# Reshaping a minibinder's interface with 5-hydroxyisourate hydrolase

The starting design was a 66-residue, three-helix minibinder that laid its first two helices across the strands and neighboring loops of a bacterial 5-hydroxyisourate hydrolase. All structures and binding changes described here were computed, and none was confirmed by measurement.

Target sequence: MASLTTHILDTANGVPAAGVTIEIVKVSGEKRVTLRTIKTNDDGRTDAPVLAGDQCIPGVYELVFHIGDYFRNRKTDPDPSIFLDTIPVQFIISSEDEHYHVPLLASPWSYSTYRGS

Starting binder sequence: MPMSDAELRRELERALDRAYYEPDPARRRRMYGLAATAWGYLSGVRGDRERAERAYRELAEELRRQ

The predicted pose of the binder on its target:
């Protein structure tokens, strides 16, 4: 069975991004269905895979990371410049048996993502 | 011998993937912090090349101590 995991690093502060709200969306044609809304733990990871088992089937998916809320809630930044708000990352799951890891490295002004292992 | 920014990025991606599977939470958090420091340079947020390379070298050392 395929599985989907993520983790988020706060590259501005050099720490895992804890408490980030993530939506996982299934996209089918023009239809978008939010399957789950979760938050990252203290390690910037989710406690369980974002999708696993019979919920992780081939298709088009989108992770929506609420990074702006995260940076606004950090009380150590007296006047944060807020540019990025939500970060949508759309990708394809094409295998029923592969593990998909989609990390996010984010600051208030830029982000990077890639398919990890 | 200094790595290019592109090489550093690729090595950090590989290191982050390995760190994700580290079972000890304290080691994992240290590795994440080192990776984030190096990535701050690559993204133009903070730090400089020398600091980023030091952070990467420490991360690689942590990964070798399996």
């Amino acid at each position: 069975m395929a599985s989907l995991t993520t983790h988020i690093l706060d590259t501005a502060n050099g720490v895992p991004a804890a408490g980030v709200t993530i939506e996982i969306v299934k996209v089918s044609g023009e239809k978008r269905v939010t399957l789950r809304t979760i938050k990252t733990n203290d390690d910037g990871r989710t406690d369980a895979p974002v999708l696993a088992g019979d919920q992780c089937i081939p298709g088009v998916y989108e992770l929506v990371f609420h990074i702006g809320d995260y940076f606004r809630n950090r009380k150590t930044d007296p006047d944060p410049s807020i540019f990025l708000d939500t970060i949508p990352v759309q990708f394809i799951i094409s295998s029923e048996d592969e593990h998909y890891h989609v990390p996010l490295l984010a600051s208030p002004w830029s982000y990077s993502t890639y398919r990890g292992s | 011998m200094p790595m290019s920014d592109a090489e550093l990025r690729r090595e950090l991606e590989r290191a982050l993937d390995r760190a994700y599977y580290e079972p000890d939470p304290a080691r994992r958090r240290r590795m994440y912090g080192l990776a984030a420091t190096a990535w701050g340079y690559l993204s133009g947020v903070r730090g400089d090349r020398e600091r980023a390379e030091r952070a990467y070298r420490e991360l690689a050392e942590e990964l070798r101590r399996q």

Binder Leu16 and Trp39 made nonpolar contacts around target Leu105, while binder Arg28 and Arg29 formed salt bridges with target Asp43. Helix 1 also hydrogen-bonded to target Ser117, and the loop after helix 2 reached target Ala12. Each variant was made from the best design so far, called the parent, and all substitutions were in the binder.

## Helix 2 and the adjoining loop

The first variant combined R9E and A36I. Binder Arg9 had grazed target Ser112, and binder Ala36 had rested on target Gly14. In simulations of the complex, the variant bound about as favorably as the parent, which was kept. The new glutamate made no lasting contact, while the isoleucine added target Leu9 and Val15. Binder Tyr32 lost its own contact with that leucine, so the gain may have been offset.

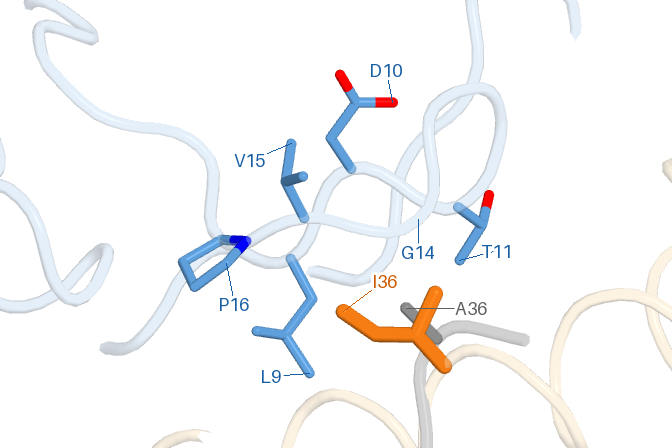
A36I is shown with the old side chain in gray, the new one in orange, and target residues including Leu9, Gly14 and Val15 in blue. Each close-up shows one of several predicted models, with close polar atoms joined by dashes; the text counts only contacts that most of the models share.

Next came R28K and A36M. Binder Arg28 had paired with target Asp43 while lying against the like-charged target Arg45, and the alanine had touched target Gly14. Following these substitutions, the target was predicted to be bound far worse than by the parent. No reliable pose emerged, so contacts could not explain the loss.

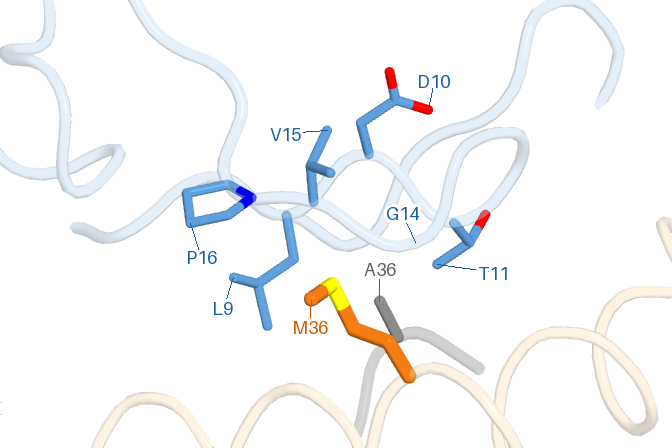
A36M is shown beside target Leu9, Gly14, Val15 and Pro16.

R28K was then paired with A36S, again altering the residues facing target Asp43 and Gly14. On the prediction, I'd call this pair a loser against the parent. Its placement was uncertain. Lysine keeps arginine's charge but lacks its flat, hydrogen-bonding guanidinium group, which may have mattered.

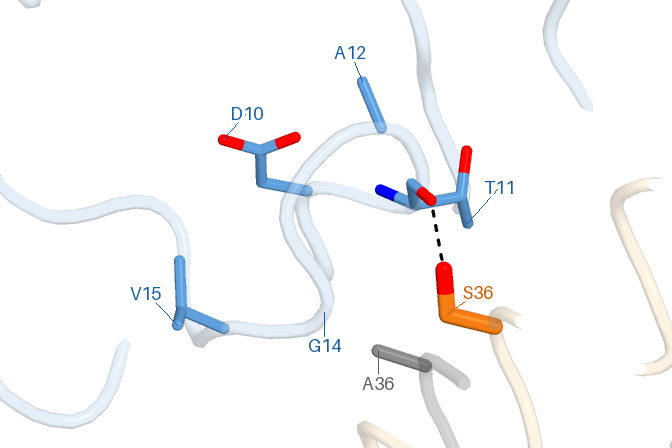
A36S is shown near target Thr11, Gly14 and Val15.

Another variant joined R28K to V45H, changing the arginine at target Asp43 and a loop valine that had touched target Ala12. For this variant, we'd expect weaker binding than the parent's. It too lacked a dependable pose. The recurring R28K was a reasonable suspect, although it was never tested alone.

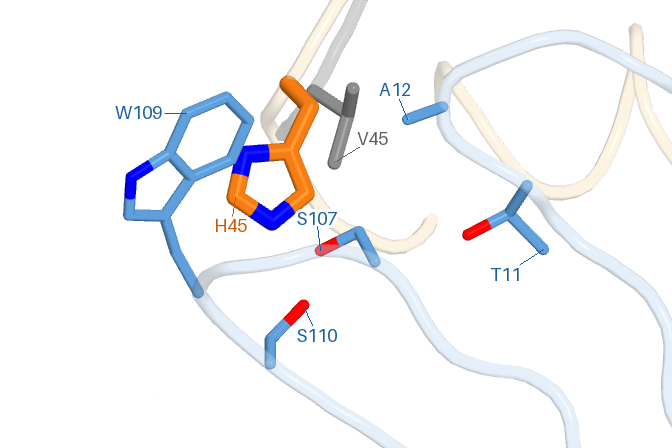
V45H, laid onto the parent's pose, is shown near target Ala12, Ser107 and Trp109.

A36N and R46Y replaced the alanine on target Gly14 and an arginine that had hydrogen-bonded to the backbone of target Ala12. The computed verdict was that binding worsened relative to the parent. The complex could not be modelled with confidence, leaving loss of that hydrogen bond as only a possible cause.

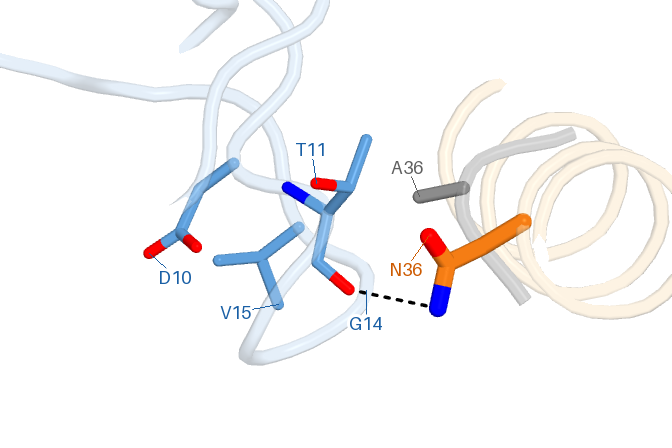
A36N is shown with target Asp10, Thr11, Gly14 and Val15.

## Helices 1 and 2 over the target's strands

E13K, L16I and Y32A came together. Binder Glu13 had touched target Tyr114, binder Leu16 had met target Leu9 and Leu105, and binder Tyr32 had spread across target His7, Leu9, Pro16, Asp43 and Arg45. In simulations, this variant bound far more favorably than the parent and became the new parent.

The lysine and isoleucine kept their predecessors' partners, whereas the alanine retained only target Pro16. Binder Tyr20 gained target Thr5. Removing a bulky ring may have let the helices settle better, although no substitution could be credited individually. A residue with many neighbors does not necessarily fit well among them.

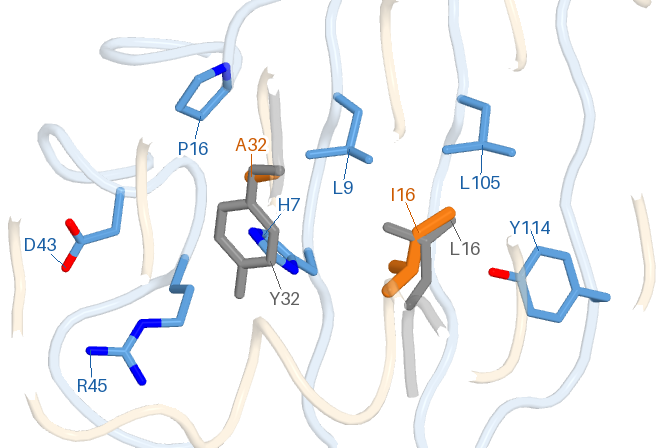
Y32A and L16I are shown among target His7, Leu9, Pro16, Arg45 and Leu105.

The following variant carried Y20W and S43T. Binder Tyr20 had lain against target Thr5, His7, Arg45 and His101, with its backbone hydrogen-bonded to that arginine, while binder Ser43 had skimmed target Ser110. With these substitutions, the target was predicted to be bound worse than by the parent. Both positions kept their partners, so the contacts explained little, though binder Arg28 lost its packing against target Asp43.

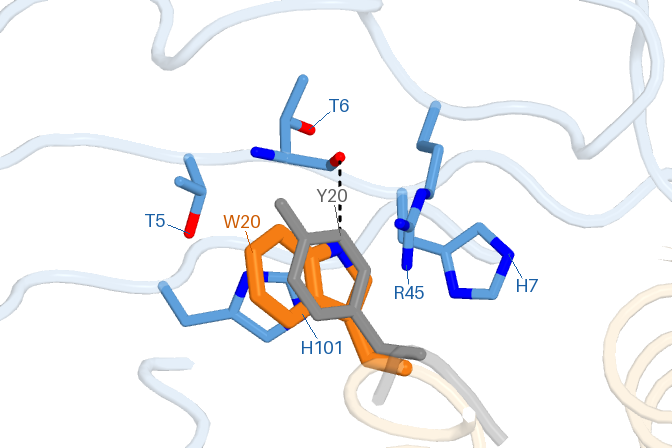
Y20W is shown against target Thr5, His7, Arg45 and His101.

I16V, Y20F and A36K changed the isoleucine on target Leu9 and Leu105, the tyrosine beside target His7, and the alanine that now touched target Leu9 as well as Gly14. I'd call this set a heavy loser to the parent in predicted binding. No trustworthy pose was found. Burying lysine's charge could have been costly, as could trimming the other two side chains.

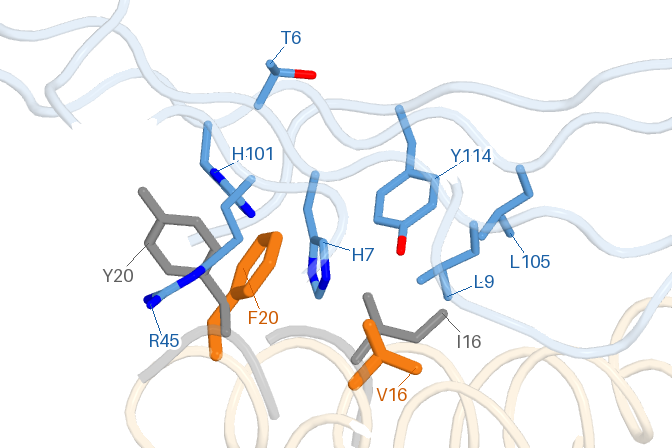
Y20F and I16V, laid onto the parent's pose, are shown with target His7, Leu9, Arg45 and Leu105.

D17P was combined with A36I, at the alanine facing target Leu9 and Gly14. Binder Asp17 had touched target Gly116 and hydrogen-bonded to both the backbone and side chain of target Ser117. Here we'd expect far weaker binding than the parent's. The pose was unresolved. Since A36I had been tolerated earlier, albeit in another background, proline seemed the likelier cause: it disrupts helices and cannot supply aspartate's hydrogen bonds.

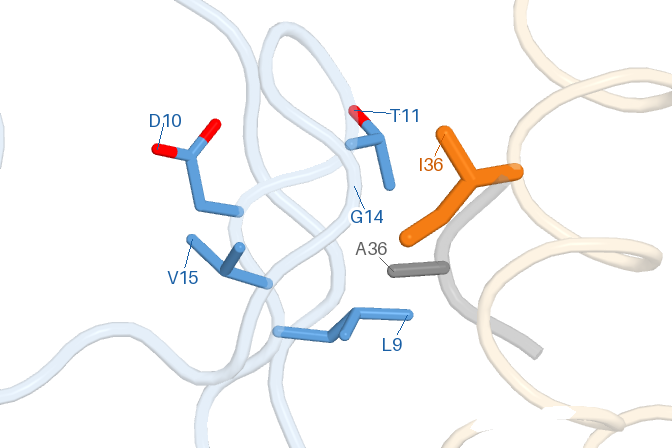
A36I is shown next to target Leu9, Thr11, Gly14 and Val15.

I16R, A32I and A36V replaced the isoleucine on target Leu9 and Leu105 and the alanines on target Pro16 and Gly14. The modelled verdict was that binding worsened greatly against the parent. The binder had no convincing placement. Arginine would plausibly suit the target's leucines poorly, and the other two substitutions may have added crowding.

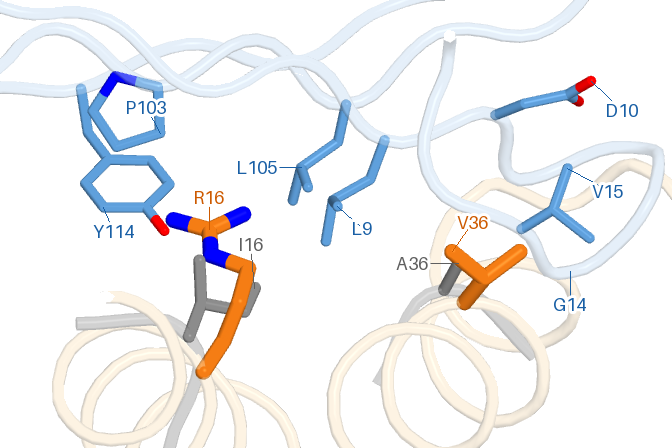
A36V and I16R, laid onto the parent's pose, are shown near target Leu9, Gly14 and Leu105.

## The patch around target Asp43 and Arg45

Y20E, Y21S and S43N were tried together. Binder Tyr20 had lain among target Thr5, His7, Arg45 and His101. Binder Tyr21 had hydrogen-bonded to target His99 and the Ser117 backbone, and binder Ser43 had brushed target Ser110. In simulations, the variant bound far less favorably than the parent.

The glutamate formed a salt bridge with target Arg45 and still touched His101, but the other two new residues held no steady contact. One new charge pair apparently could not repay the lost aromatic packing and hydrogen bonds.

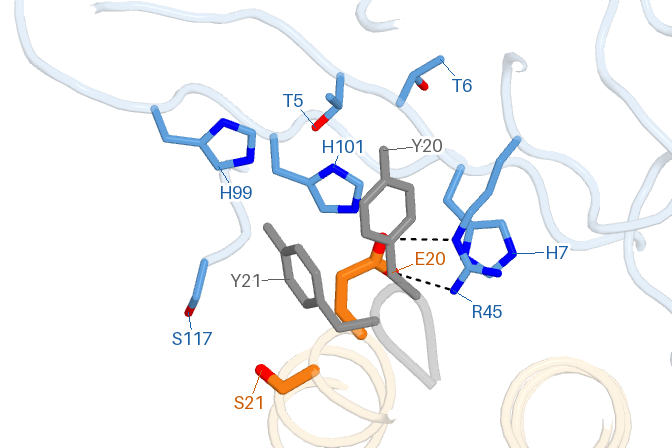
Y20E and Y21S are shown with target Arg45, His99, His101 and Ser117.

R28E and A36T altered an arginine paired with target Asp43 and the alanine on target Leu9 and Gly14. Following this change, the target was predicted to be bound far worse than by the parent. The threonine added target Thr11, but the glutamate put a negative charge beside target Asp43, and contacts with target Thr5, Pro16 and Ala12 were lost elsewhere. Trading a salt bridge for repulsion probably contributed.

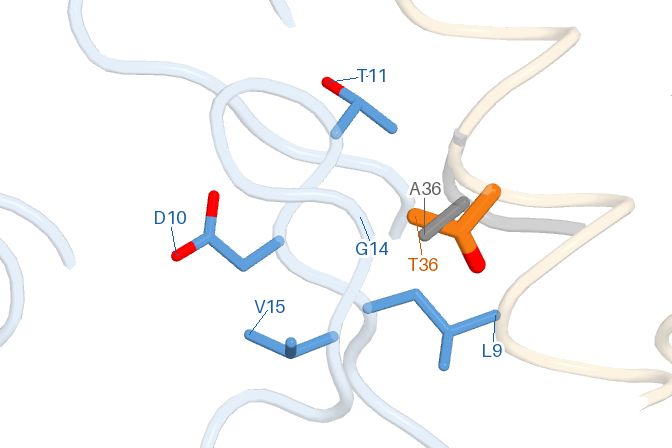
A36T is shown beside target Leu9, Thr11 and Gly14.

## The binding face and the scaffold around it

K13F, G33L and G40Q replaced the lysine on target Tyr114 and two glycines, one just reaching target Gly14 through Pro16 and the other Thr11. Judging by the prediction, I'd call this trio a loser to the parent by a wide margin. Its binding mode was uncertain. The glycines may have allowed a close approach that larger side chains blocked.

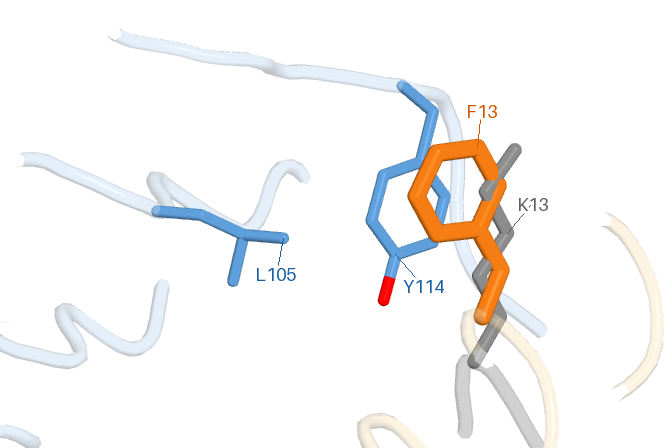
K13F is shown with target Leu105 and Tyr114.

I16M and L59I changed the isoleucine on target Leu9 and Leu105 and a helix 3 leucine with no regular target partner. For this pair, we'd expect weaker binding than the parent's. Methionine kept both target leucines and also reached target Pro103 and Tyr114, while binder Tyr20 lost target Thr5. Binder Ile59 stayed out of contact. The longer, flexible methionine may have shifted helix 1, though an effect of L59I on the fold was also possible.

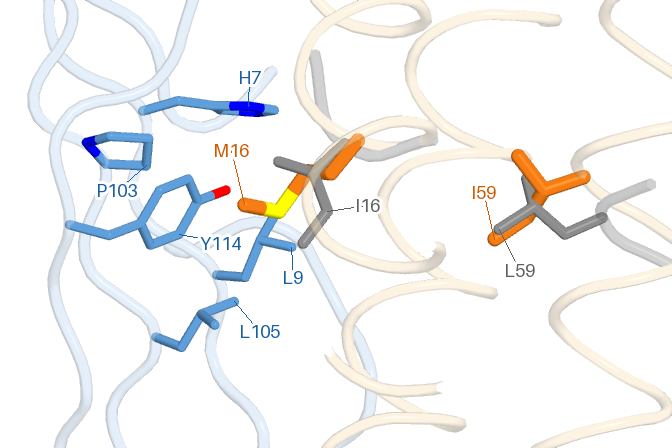
I16M and L59I are shown in a view including target Leu9, Pro103, Leu105 and Tyr114.

E62L and R65Q both lay in helix 3, where neither original residue had consistently touched the target. The computed verdict was that binding improved, and this variant became the parent. Neither new residue engaged the target. Elsewhere, binder Ala36 gained target Thr11 and binder Val45 lost target Ser107. These shifts did not explain the result, which may have reflected a change within the helical bundle.

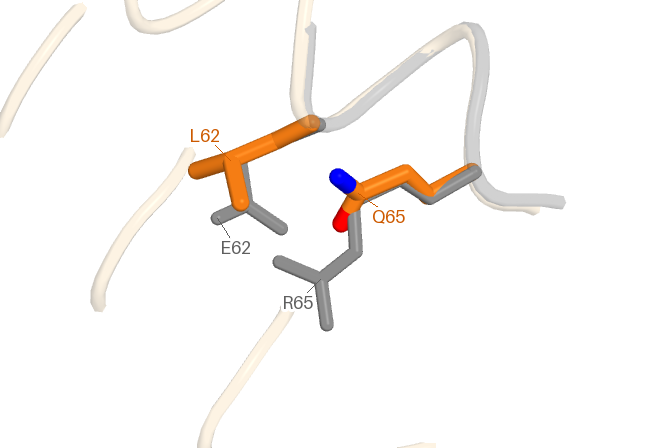
E62L and R65Q are shown with no target residue close enough to draw.

R29K and W39R followed. Binder Arg29 had formed a salt bridge with target Asp43, and binder Trp39 had covered target Thr11, Leu105 and Ser112. In simulations, the variant bound far less favorably than the parent. No dependable structure of the complex resulted. Exchanging a broad aromatic surface for a charge beside the target's leucine was a plausible cause, although R29K may have contributed.

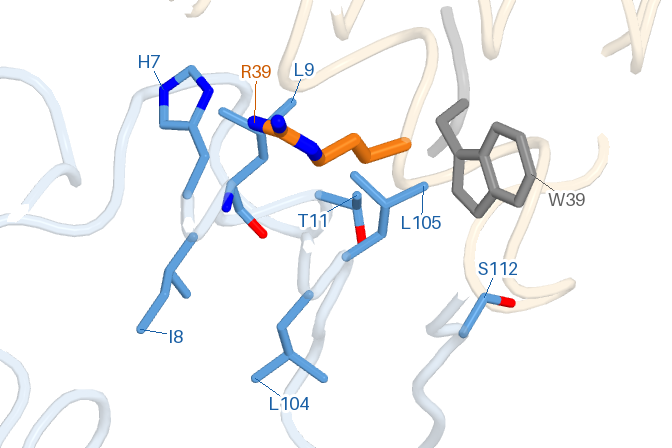
W39R, laid onto the parent's pose, is shown near target Thr11, Leu105 and Ser112.

D17Y, Y20W and G33T changed the aspartate bonded to target Ser117, the tyrosine beside target His7, and the glycine lightly touching target Gly14 through Pro16. After these substitutions, the target was predicted to be bound far worse than by the parent.

Binder Tyr17 touched target His101, Gly116 and Ser117 without the aspartate's hydrogen bonds, and binder Tyr21 also lost its bond to that serine. The tryptophan traded target His7 for His99, while the threonine's contacts remained faint. Added bulk seemingly could not replace the polar network.

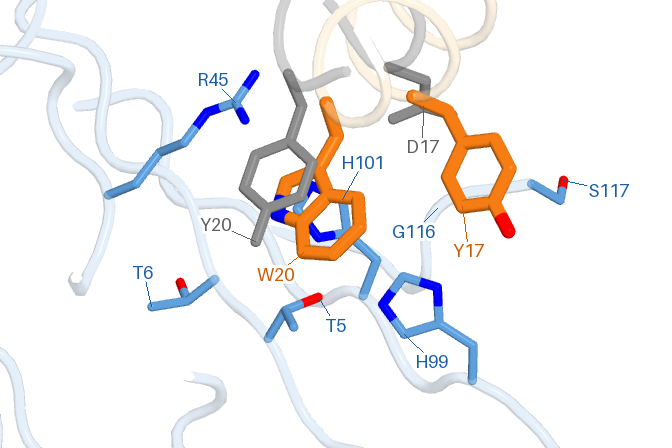
Y20W and D17Y are shown with target Arg45, His99, His101 and Ser117.

S4T and R49P altered a serine near the binder's amino terminus and an arginine early in helix 3, neither in steady contact with the target. I'd call this pair a predicted winner over the parent, and it was carried forward. Both positions stayed off the interface. Binder Ala36 exchanged target Leu9 and Thr11 for Val15, and binder Val45 regained target Ser107. Proline can stiffen the start of a helix, but the contacts gave no clear explanation.

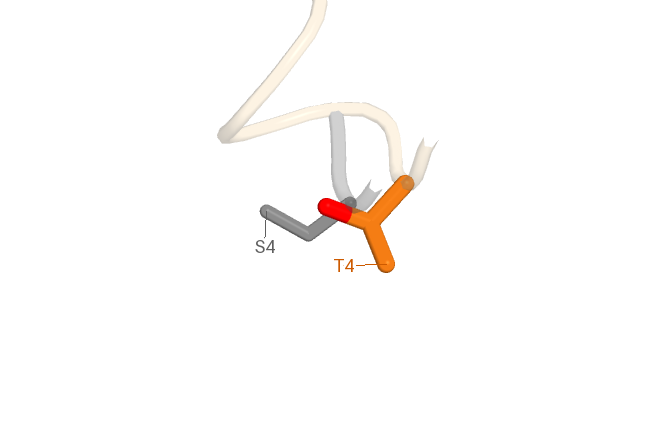
S4T is shown with no target residue near enough to appear.

## The interface as a whole

That variant was the best overall and was predicted to bind far better than the starting design, with a confidently modelled interface. It carried S4T, E13K, L16I, Y32A, R49P, E62L and R65Q.

Final binder sequence: MPMTDAELRRELKRAIDRAYYEPDPARRRRMAGLAATAWGYLSGVRGDPERAERAYRELAELLRQQ

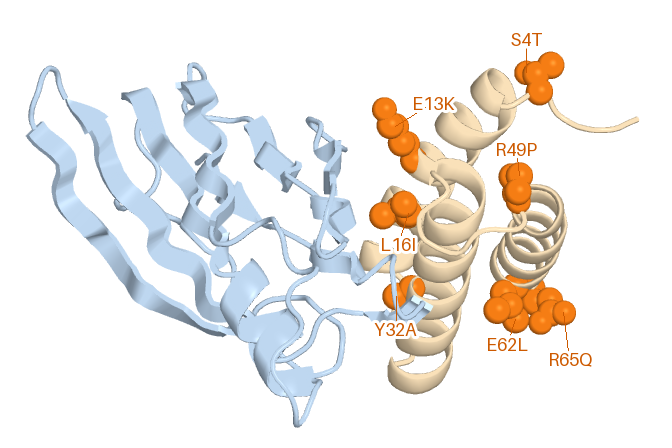
The whole final complex is shown with the target in pale blue, the binder in pale orange, and side chains that differ from the start as orange spheres.

The predictions favored a nonpolar center, with binder Ile16 on target Leu9 and Leu105 and binder Trp39 over target Thr11, Leu105 and Ser112. Beside it, they favored binder Tyr20 against target His7, Arg45 and His101, hydrogen bonds from binder Asp17 and Tyr21 to target Ser117, and arginines at binder positions 28 and 29 facing target Asp43. At the edges, binder Lys13 lay on target Tyr114, and binder Val45 and Arg46 held target Ala12.

Along helix 2, the favored design kept small side chains at positions 32, 33, 36 and 40, although isoleucine at 36 was tolerated once. Because substitutions always came in groups, each preference remained an inference. The predictions favored avoiding charge in the nonpolar center, an acid facing target Asp43, loss of the bonds to target Ser117, and proline in the middle of helix 1. They also rewarded some scaffold changes that left these contacts intact.